# Designing a nanobody against a Sporosarcina DUF2187 domain-containing protein

Target, the DUF2187 domain-containing protein from Sporosarcina: MKELIRLAFPRKDRPISDFVASRYVDEVISFNRNQHEVSGTIHKILENSVIVKISEADAEQIGAASNMTVVAHKNYTVE

Starting nanobody, numbered sequentially along the chain like the target: QVQLVESGGGLVQPGRSLRLSCAASGYTISHFRRAWYRQAPGKQRELVASIRGSGRTDYADSVKGRFTISRDNGKNTVYLQMNSLKPEDTAVYYCNVNRSKYWGQGTQVTVSS

Here is the predicted structure of the unmutated complex.
Amino acid sequence: MKELIRLAFPRKDRPISDFVASRYVDEVISFNRNQHEVSGTIHKILENSVIVKISEADAEQIGAASNMTVVAHKNYTVE
Amino acid sequence: QVQLVESGGGLVQPGRSLRLSCAASGYTISHFRRAWYRQAPGKQRELVASIRGSGRTDYADSVKGRFTISRDNGKNTVYLQMNSLKPEDTAVYYCNVNRSKYWGQGTQVTVSS
Repeated sequence: MKELIRLAFPRKDRPISDFVASRYVDEVISFNRNQHEVSGTIHKILENSVIVKISEADAEQIGAASNMTVVAHKNYTVE
Repeated sequence: QVQLVESGGGLVQPGRSLRLSCAASGYTISHFRRAWYRQAPGKQRELVASIRGSGRTDYADSVKGRFTISRDNGKNTVYLQMNSLKPEDTAVYYCNVNRSKYWGQGTQVTVSS
């Protein structure tokens, strides 16, 4: 069912949003994960998300496997 | 270019309320940290309140319970509701977006009997 819904509404080709186009490596962002507000720096910018470098302490607090975690563009705040 | 315009300042008696607005143009601010700072004469500028895209808010201890930061993303605007105003709240209030990057020109708030 989910796969059919995604296939039935294919993504249009569209330019990267101005917001995403303005992001840069090492930019400070924050996000909420497991009821903790966490800050980190952008490591890599992907089409729908960023890879964020966070402290090892914050990674343990939110249950992340490493100090790198993925955050969708809609789910972080540019600090 | 990004423009932030504050409004709503004025002269009021202690115990009264004011609502500050900051309207942004040329830039959508909903995904950015938005904040109000204030600076009284001869003092350092201080954070009053901030709000993040998640809706998380933070307040200076001196204003907790009296001031409320809020947003209307559809109007690209951030607000500061200031209740139970005291003479100590007298300052120029500045809207800030993206930490220290974008600032409004400021609006004067004066609380005096």

All structures here are computed, so every effect on binding is a prediction rather than a measurement.

## Trial 1: R99I

With R99I, predicted affinity for the target falls sharply. In the starting design, our first incumbent, R99 of CDR3 lies against target E79, forming a salt bridge and a backbone-to-backbone hydrogen bond with it. Isoleucine cannot pair with a carboxylate, and the variant has no reliable docked position. The positive charge probably matters here, and the incumbent stays.

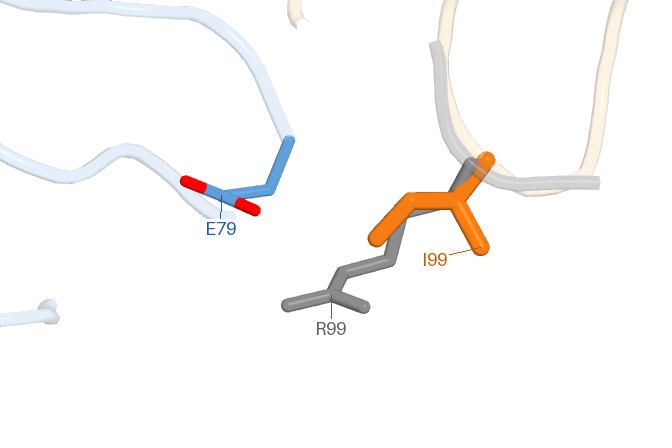
R99I beside target E79, with the old side chain in gray, the new one in orange and target residues in blue. In every panel, a dashed line is a polar contact in that particular model; a bond that most other predictions lack is treated as absent in the text.

## Trial 2: R52K, R56K and R99N

The model says R52K, R56K and R99N together greatly weaken the interface. In the incumbent's CDR2, R52 touches target E37 and T77 and forms a salt bridge with E79, while R56 rests on E37. The lysines preserve charge, but asparagine removes it at position 99. The variant cannot be placed with confidence and is dropped, with no single mutation identifiable as the cause.

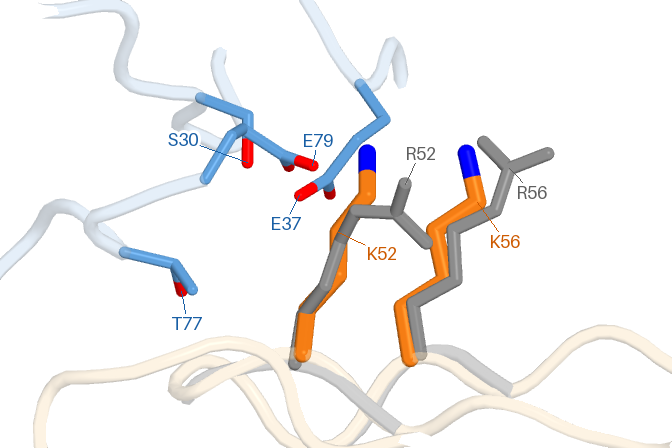
R52K and R56K near target S30, E37, T77 and E79, with the variant laid onto the earlier pose.

## Trial 3: F32Y, R33L and R52E

The F32Y, R33L, R52E variant is predicted to bind far less well than the incumbent. In CDR1, F32 sits against target F19 and V78, while R33 forms a backbone hydrogen bond with V78 and a salt bridge with E79. Leucine removes one positive partner of E79, and glutamate turns another negative. That could explain why no dependable complex emerges, and it leaves the effect of F32Y unknown. None is kept.

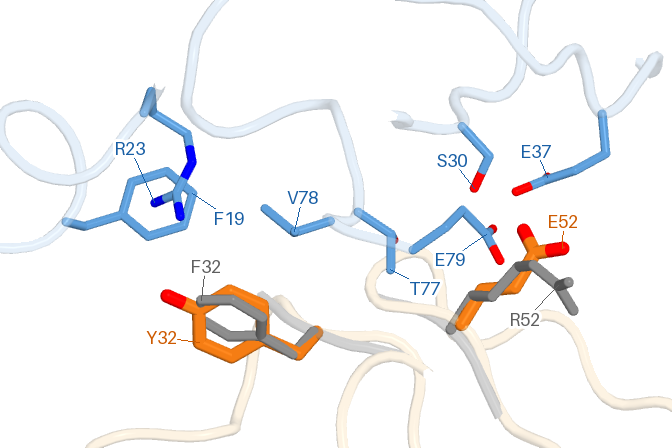
R52E and F32Y near target F19, R23, E37 and E79, with the variant overlaid on the earlier pose.

## Trial 4: F32N, R33Y and G53A

For F32N, R33Y and G53A, computed affinity drops steeply. Asparagine replaces the ring that meets target F19 and V78, and tyrosine removes a charge beside E79. Alanine adds a methyl group at CDR2 position 53, whose backbone hydrogen-bonds to target T77. The binding mode becomes uncertain, the effects cannot be separated, and the incumbent stands.

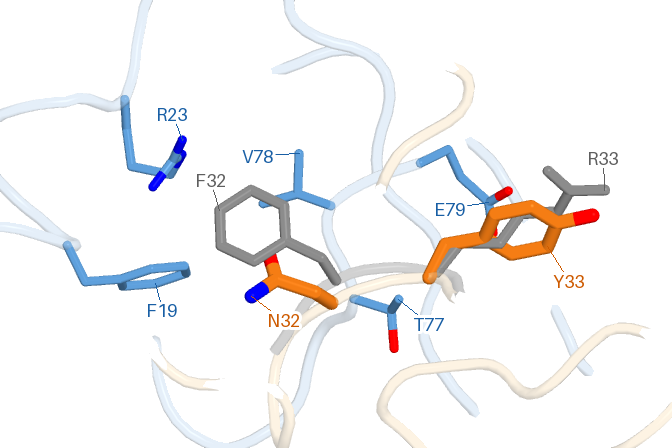
F32N and R33Y near target F19, V78 and E79, with the variant superposed on the earlier pose.

## Trial 5: F32P

According to the model, F32P severely weakens the interface. Proline takes away the aromatic contact with target F19 and V78. It also constrains the backbone between binder H31 and R33, both of which hydrogen-bond to V78 through the main chain. Either effect could explain the lack of a trustworthy pose, and F32 stays.

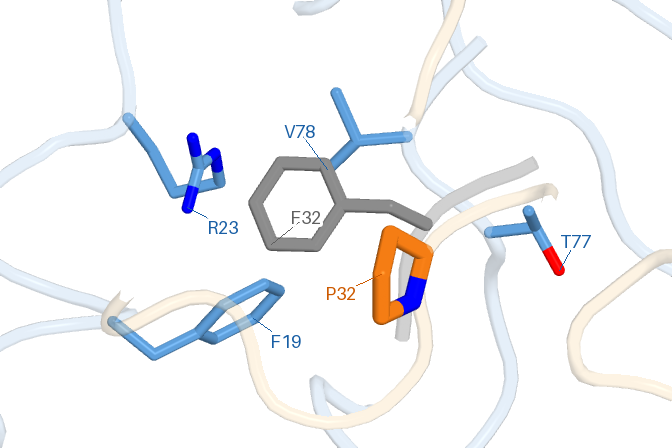
F32P near target F19, R23 and V78, with the variant laid onto the earlier pose.

## Trial 6: G53Y

The G53Y variant outperforms the incumbent in predicted binding. Tyrosine keeps the backbone hydrogen bond to target T77 and adds no steady contact of its own. Elsewhere, binder H31, which lies against target F19 and K74, gains a hydrogen bond to the backbone of Y76. The benefit may therefore be indirect, perhaps because replacing a flexible glycine settles the loops. G53Y joins the incumbent.

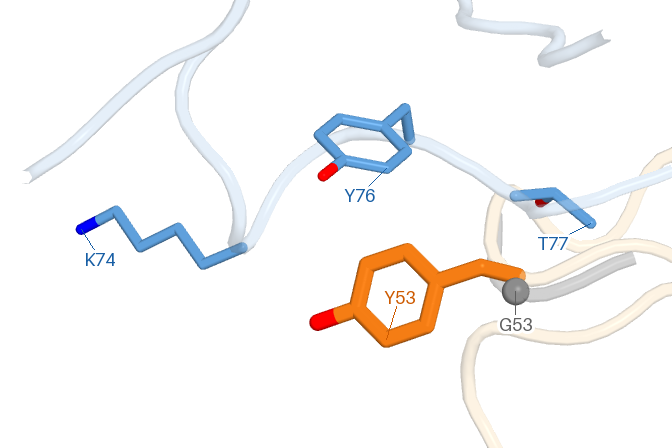
G53Y with target K74, Y76 and T77.

## Trial 7: R33L, Y53H and R99K

With R33L, Y53H and R99K, expected affinity is much lower. Two of the arginines that pair with target E79 change at once: leucine has no charge, and lysine lacks arginine's broad hydrogen-bonding guanidinium group. Histidine also shrinks the ring at position 53. No credible docking results, so we keep the incumbent without learning whether lysine alone could serve at 99.

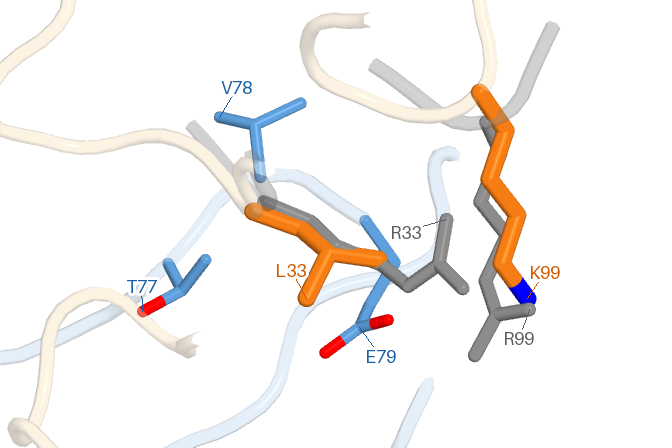
R99K and R33L near target T77, V78 and E79, with the variant overlaid on the earlier pose.

## Trial 8: Y27H, F32V and Y53W

The model has Y27H, F32V and Y53W weakening the interface substantially. Binder Y27 in CDR1 only grazes target D18, F19 and S22. Valine offers F19 and V78 less surface than phenylalanine does, and tryptophan adds bulk near T77. Lost packing or crowding might explain the uncertain pose, but this trial cannot distinguish them. The variant is set aside.

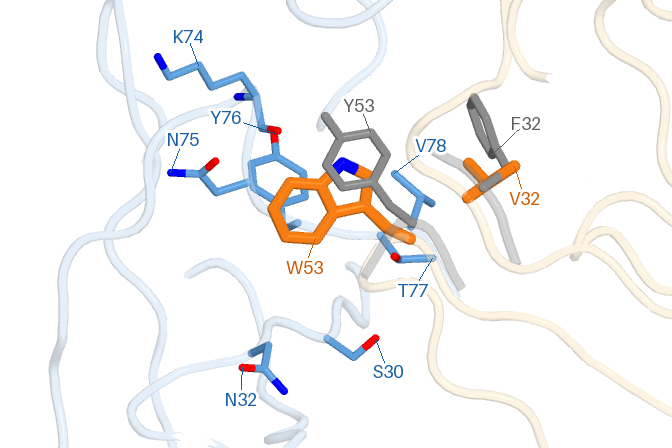
F32V and Y53W near target K74, Y76, T77 and V78, with the variant superposed on the earlier pose.

## Trial 9: T28S, F32Y and R56K

The T28S, F32Y, R56K variant is predicted to bind better than the incumbent. Y32 preserves the ring contact with target F19 and V78 and adds a hydrogen bond to R23, as suits a hydroxyl at the edge of a hydrophobic patch. K56 rests on target E37 as arginine did, and CDR1 position 28 makes no lasting contact before or after.

The new hydrogen bond is a plausible source of the gain, although no variant isolates it. All three mutations are carried forward. F32Y and R56K each appeared earlier in a losing combination, so a rejected set can contain usable mutations.

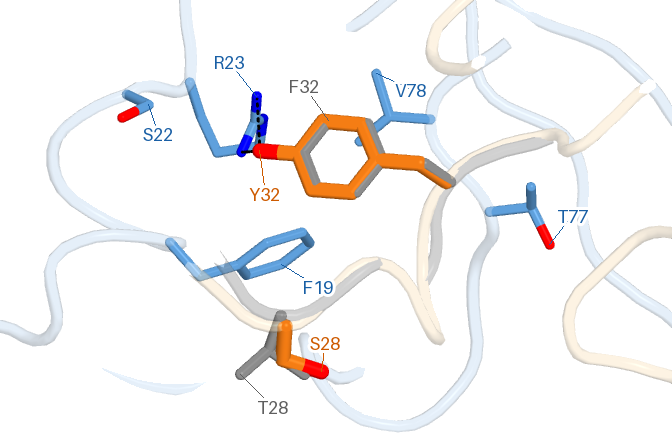
F32Y and T28S with target F19, S22, R23, T77 and V78.

## Trial 10: H31N

For H31N, predicted affinity declines steeply. Asparagine retains the contact with target F19 and the hydrogen bonds to the backbones of Y76 and V78. Binder Y53 even gains a hydrogen bond to the backbone of target K74. What disappears is the packing of position 31 against K74. The histidine ring may fill space that an amide cannot, though the contacts only partly explain so large a drop. H31 stays.

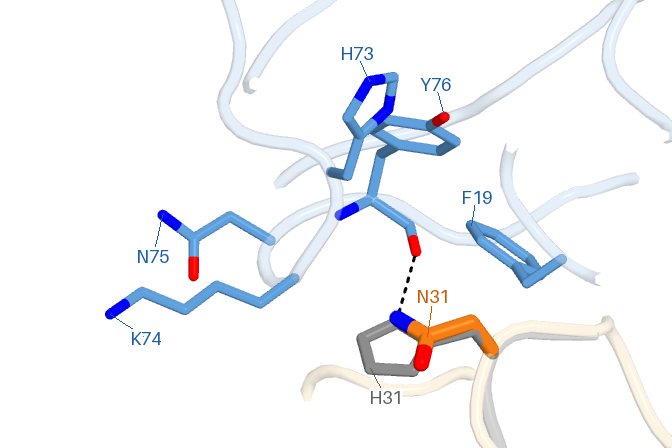
H31N with target F19, H73, K74, N75 and Y76.

## Trial 11: R52Y

The model says R52Y weakens the interface. Tyrosine still touches target T77 and E79 and trades contact with E37 for S30, but the salt bridge to E79 becomes a hydrogen bond. Binder R33 loses its own salt bridge to E79 as well. The arginines around this glutamate seem to work as a network, in which changing one can disturb another. R52 is retained.

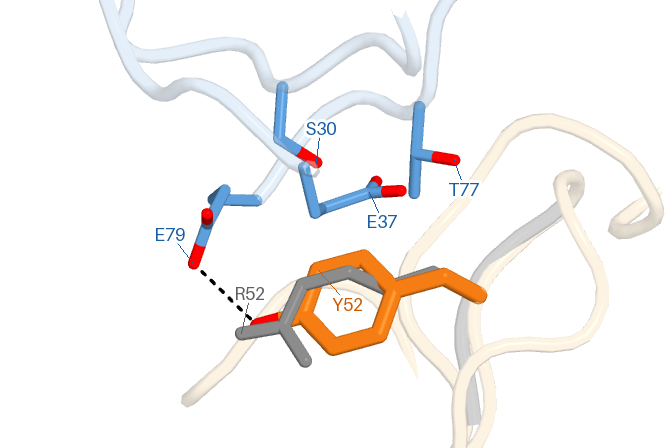
R52Y with target S30, E37, T77 and E79.

## Trial 12: H31F, Y32F and R52E

The H31F, Y32F, R52E variant falls far below the incumbent in computed binding. Phenylalanine lacks the polar groups with which H31 bonds to target Y76 and Y32 bonds to R23. Glutamate at 52 would face the acidic E37 and E79. Each change is a possible liability, and together they leave the complex poorly defined. None is adopted.

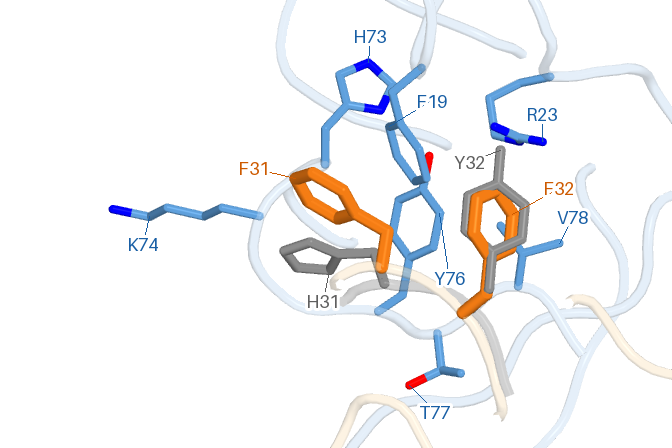
H31F and Y32F near target F19, R23, K74 and Y76, with the variant laid onto the earlier pose.

## Trial 13: R33N

With R33N, expected affinity falls a long way. Asparagine could in principle keep the backbone hydrogen bond to target V78, but it is too short and neutral to reproduce the salt bridge with E79. The model finds no convincing placement. This single mutation suggests that the arginine side chain itself matters, and the incumbent keeps it.

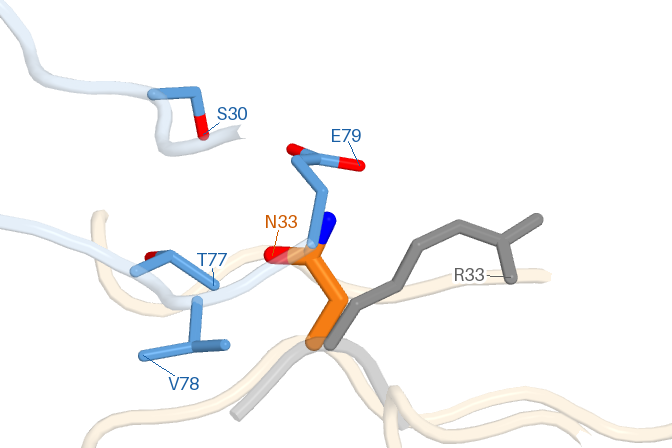
R33N near target S30, T77, V78 and E79, with the variant overlaid on the earlier pose.

## Trial 14: N98K

In the model, N98K strengthens the interface. N98 in CDR3 only brushes target V78 and E79, whereas the longer lysine lies against V78 and reaches E27 to form a salt bridge. It also comes close to the positively charged target R23, but the new attraction and packing apparently outweigh any repulsion. N98K enters the incumbent.

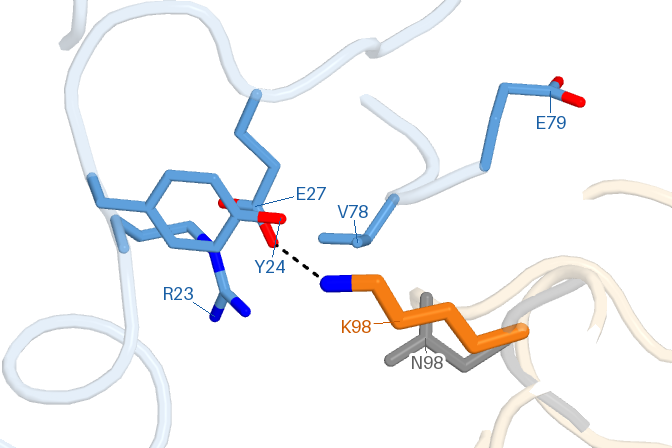
N98K with target R23, Y24, E27, V78 and E79.

## Trial 15: K56W

The K56W variant roughly matches the incumbent in predicted binding. Tryptophan rests on target E37 as lysine does, while binder R52 loses its close packing against E79 but keeps the salt bridge. Since a neutral ring serves about as well as a positive side chain, charge at 56 seems dispensable. With no clear gain, K56 remains.

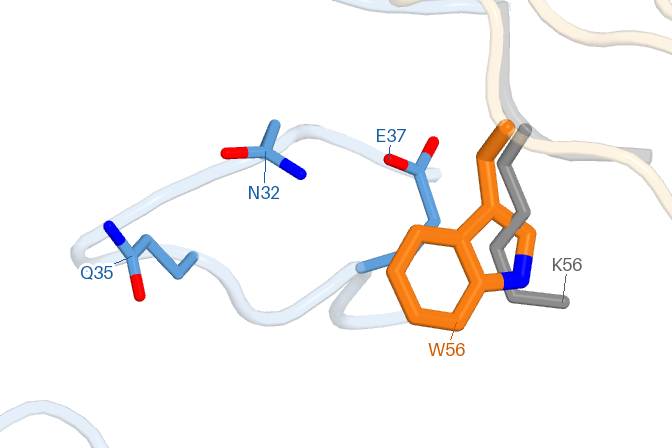
K56W with target N32, Q35 and E37.

## Trial 16: R33P

For R33P, computed affinity is far lower. Proline removes the charge that pairs with target E79, and its lack of a backbone NH may also disrupt the main-chain pairing with V78. As with the other replacements at 33, the docking is unreliable, so R33 stays.

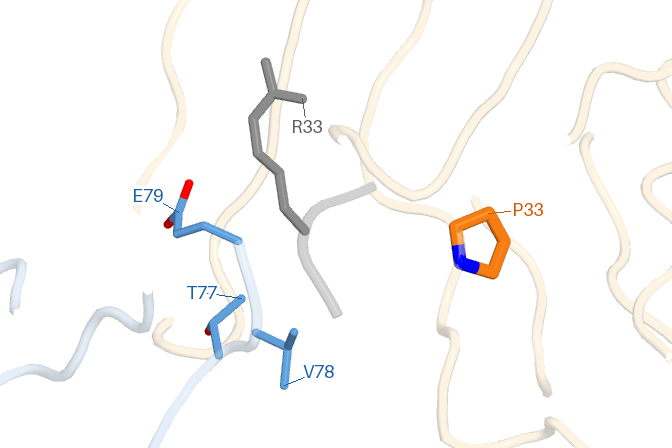
R33P near target T77, V78 and E79, with the variant superposed on the earlier pose.

## Trial 17: H31N, R33Y and K98N

The model says H31N, R33Y and K98N greatly weaken the interface. They remove the ring that meets target K74 and the charges that pair with E79 and E27, and no well-supported pose remains. Earlier single mutations favor H31, R33 and K98, so all three losses may contribute. The incumbent is unchanged.

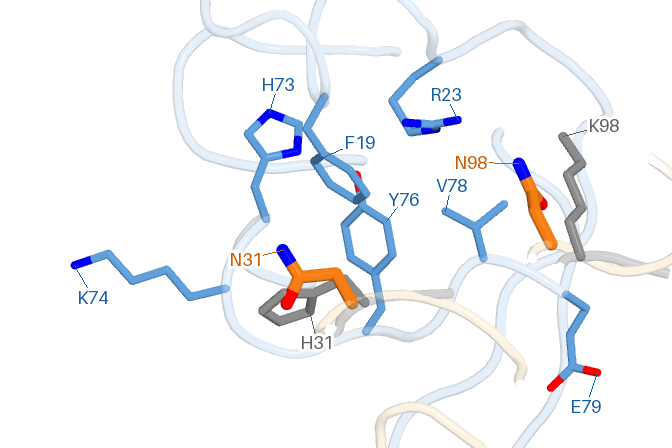
H31N and K98N near target F19, R23, K74, V78 and E79, with the variant laid onto the earlier pose.

## The final design

The best design is the incumbent from trial 14, carrying T28S, F32Y, G53Y, R56K and N98K. Its interface is modeled with confidence, and it is predicted to bind far better than the starting nanobody.

Final sequence: QVQLVESGGGLVQPGRSLRLSCAASGYSISHYRRAWYRQAPGKQRELVASIRYSGKTDYADSVKGRFTISRDNGKNTVYLQMNSLKPEDTAVYYCNVKRSKYWGQGTQVTVSS

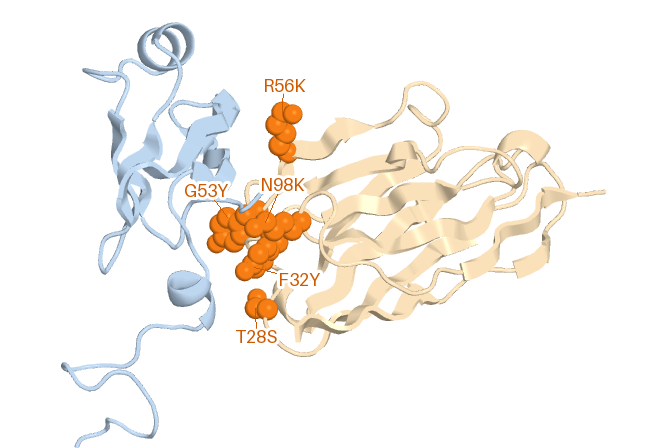
The final complex, with the target in pale blue, the binder in pale orange and side chains that differ from the start as orange spheres.

## What this target wants from a binder

The predictions favor arginines at binder positions 33, 52 and 99, surrounding target E79. Every variant that replaces one fares worse, although lysine at 52 or 99 appears only alongside other mutations. Lysine at 98 extends this charged surface to target E27.

In CDR1, they favor histidine at 31, against target F19 and K74, and an aromatic ring at 32, against F19 and V78. Tyrosine there can also bond to R23. In CDR2, tyrosine is preferred to glycine at 53, and S54, which is never varied, hydrogen-bonds to target E37. Position 56 is more permissive, accommodating arginine, lysine or tryptophan.

The predictions argue against neutral or acidic replacements for the arginines around E79, smaller side chains at 31 or 32, and proline at 32 or 33, where CDR1 runs along the backbone of target V78.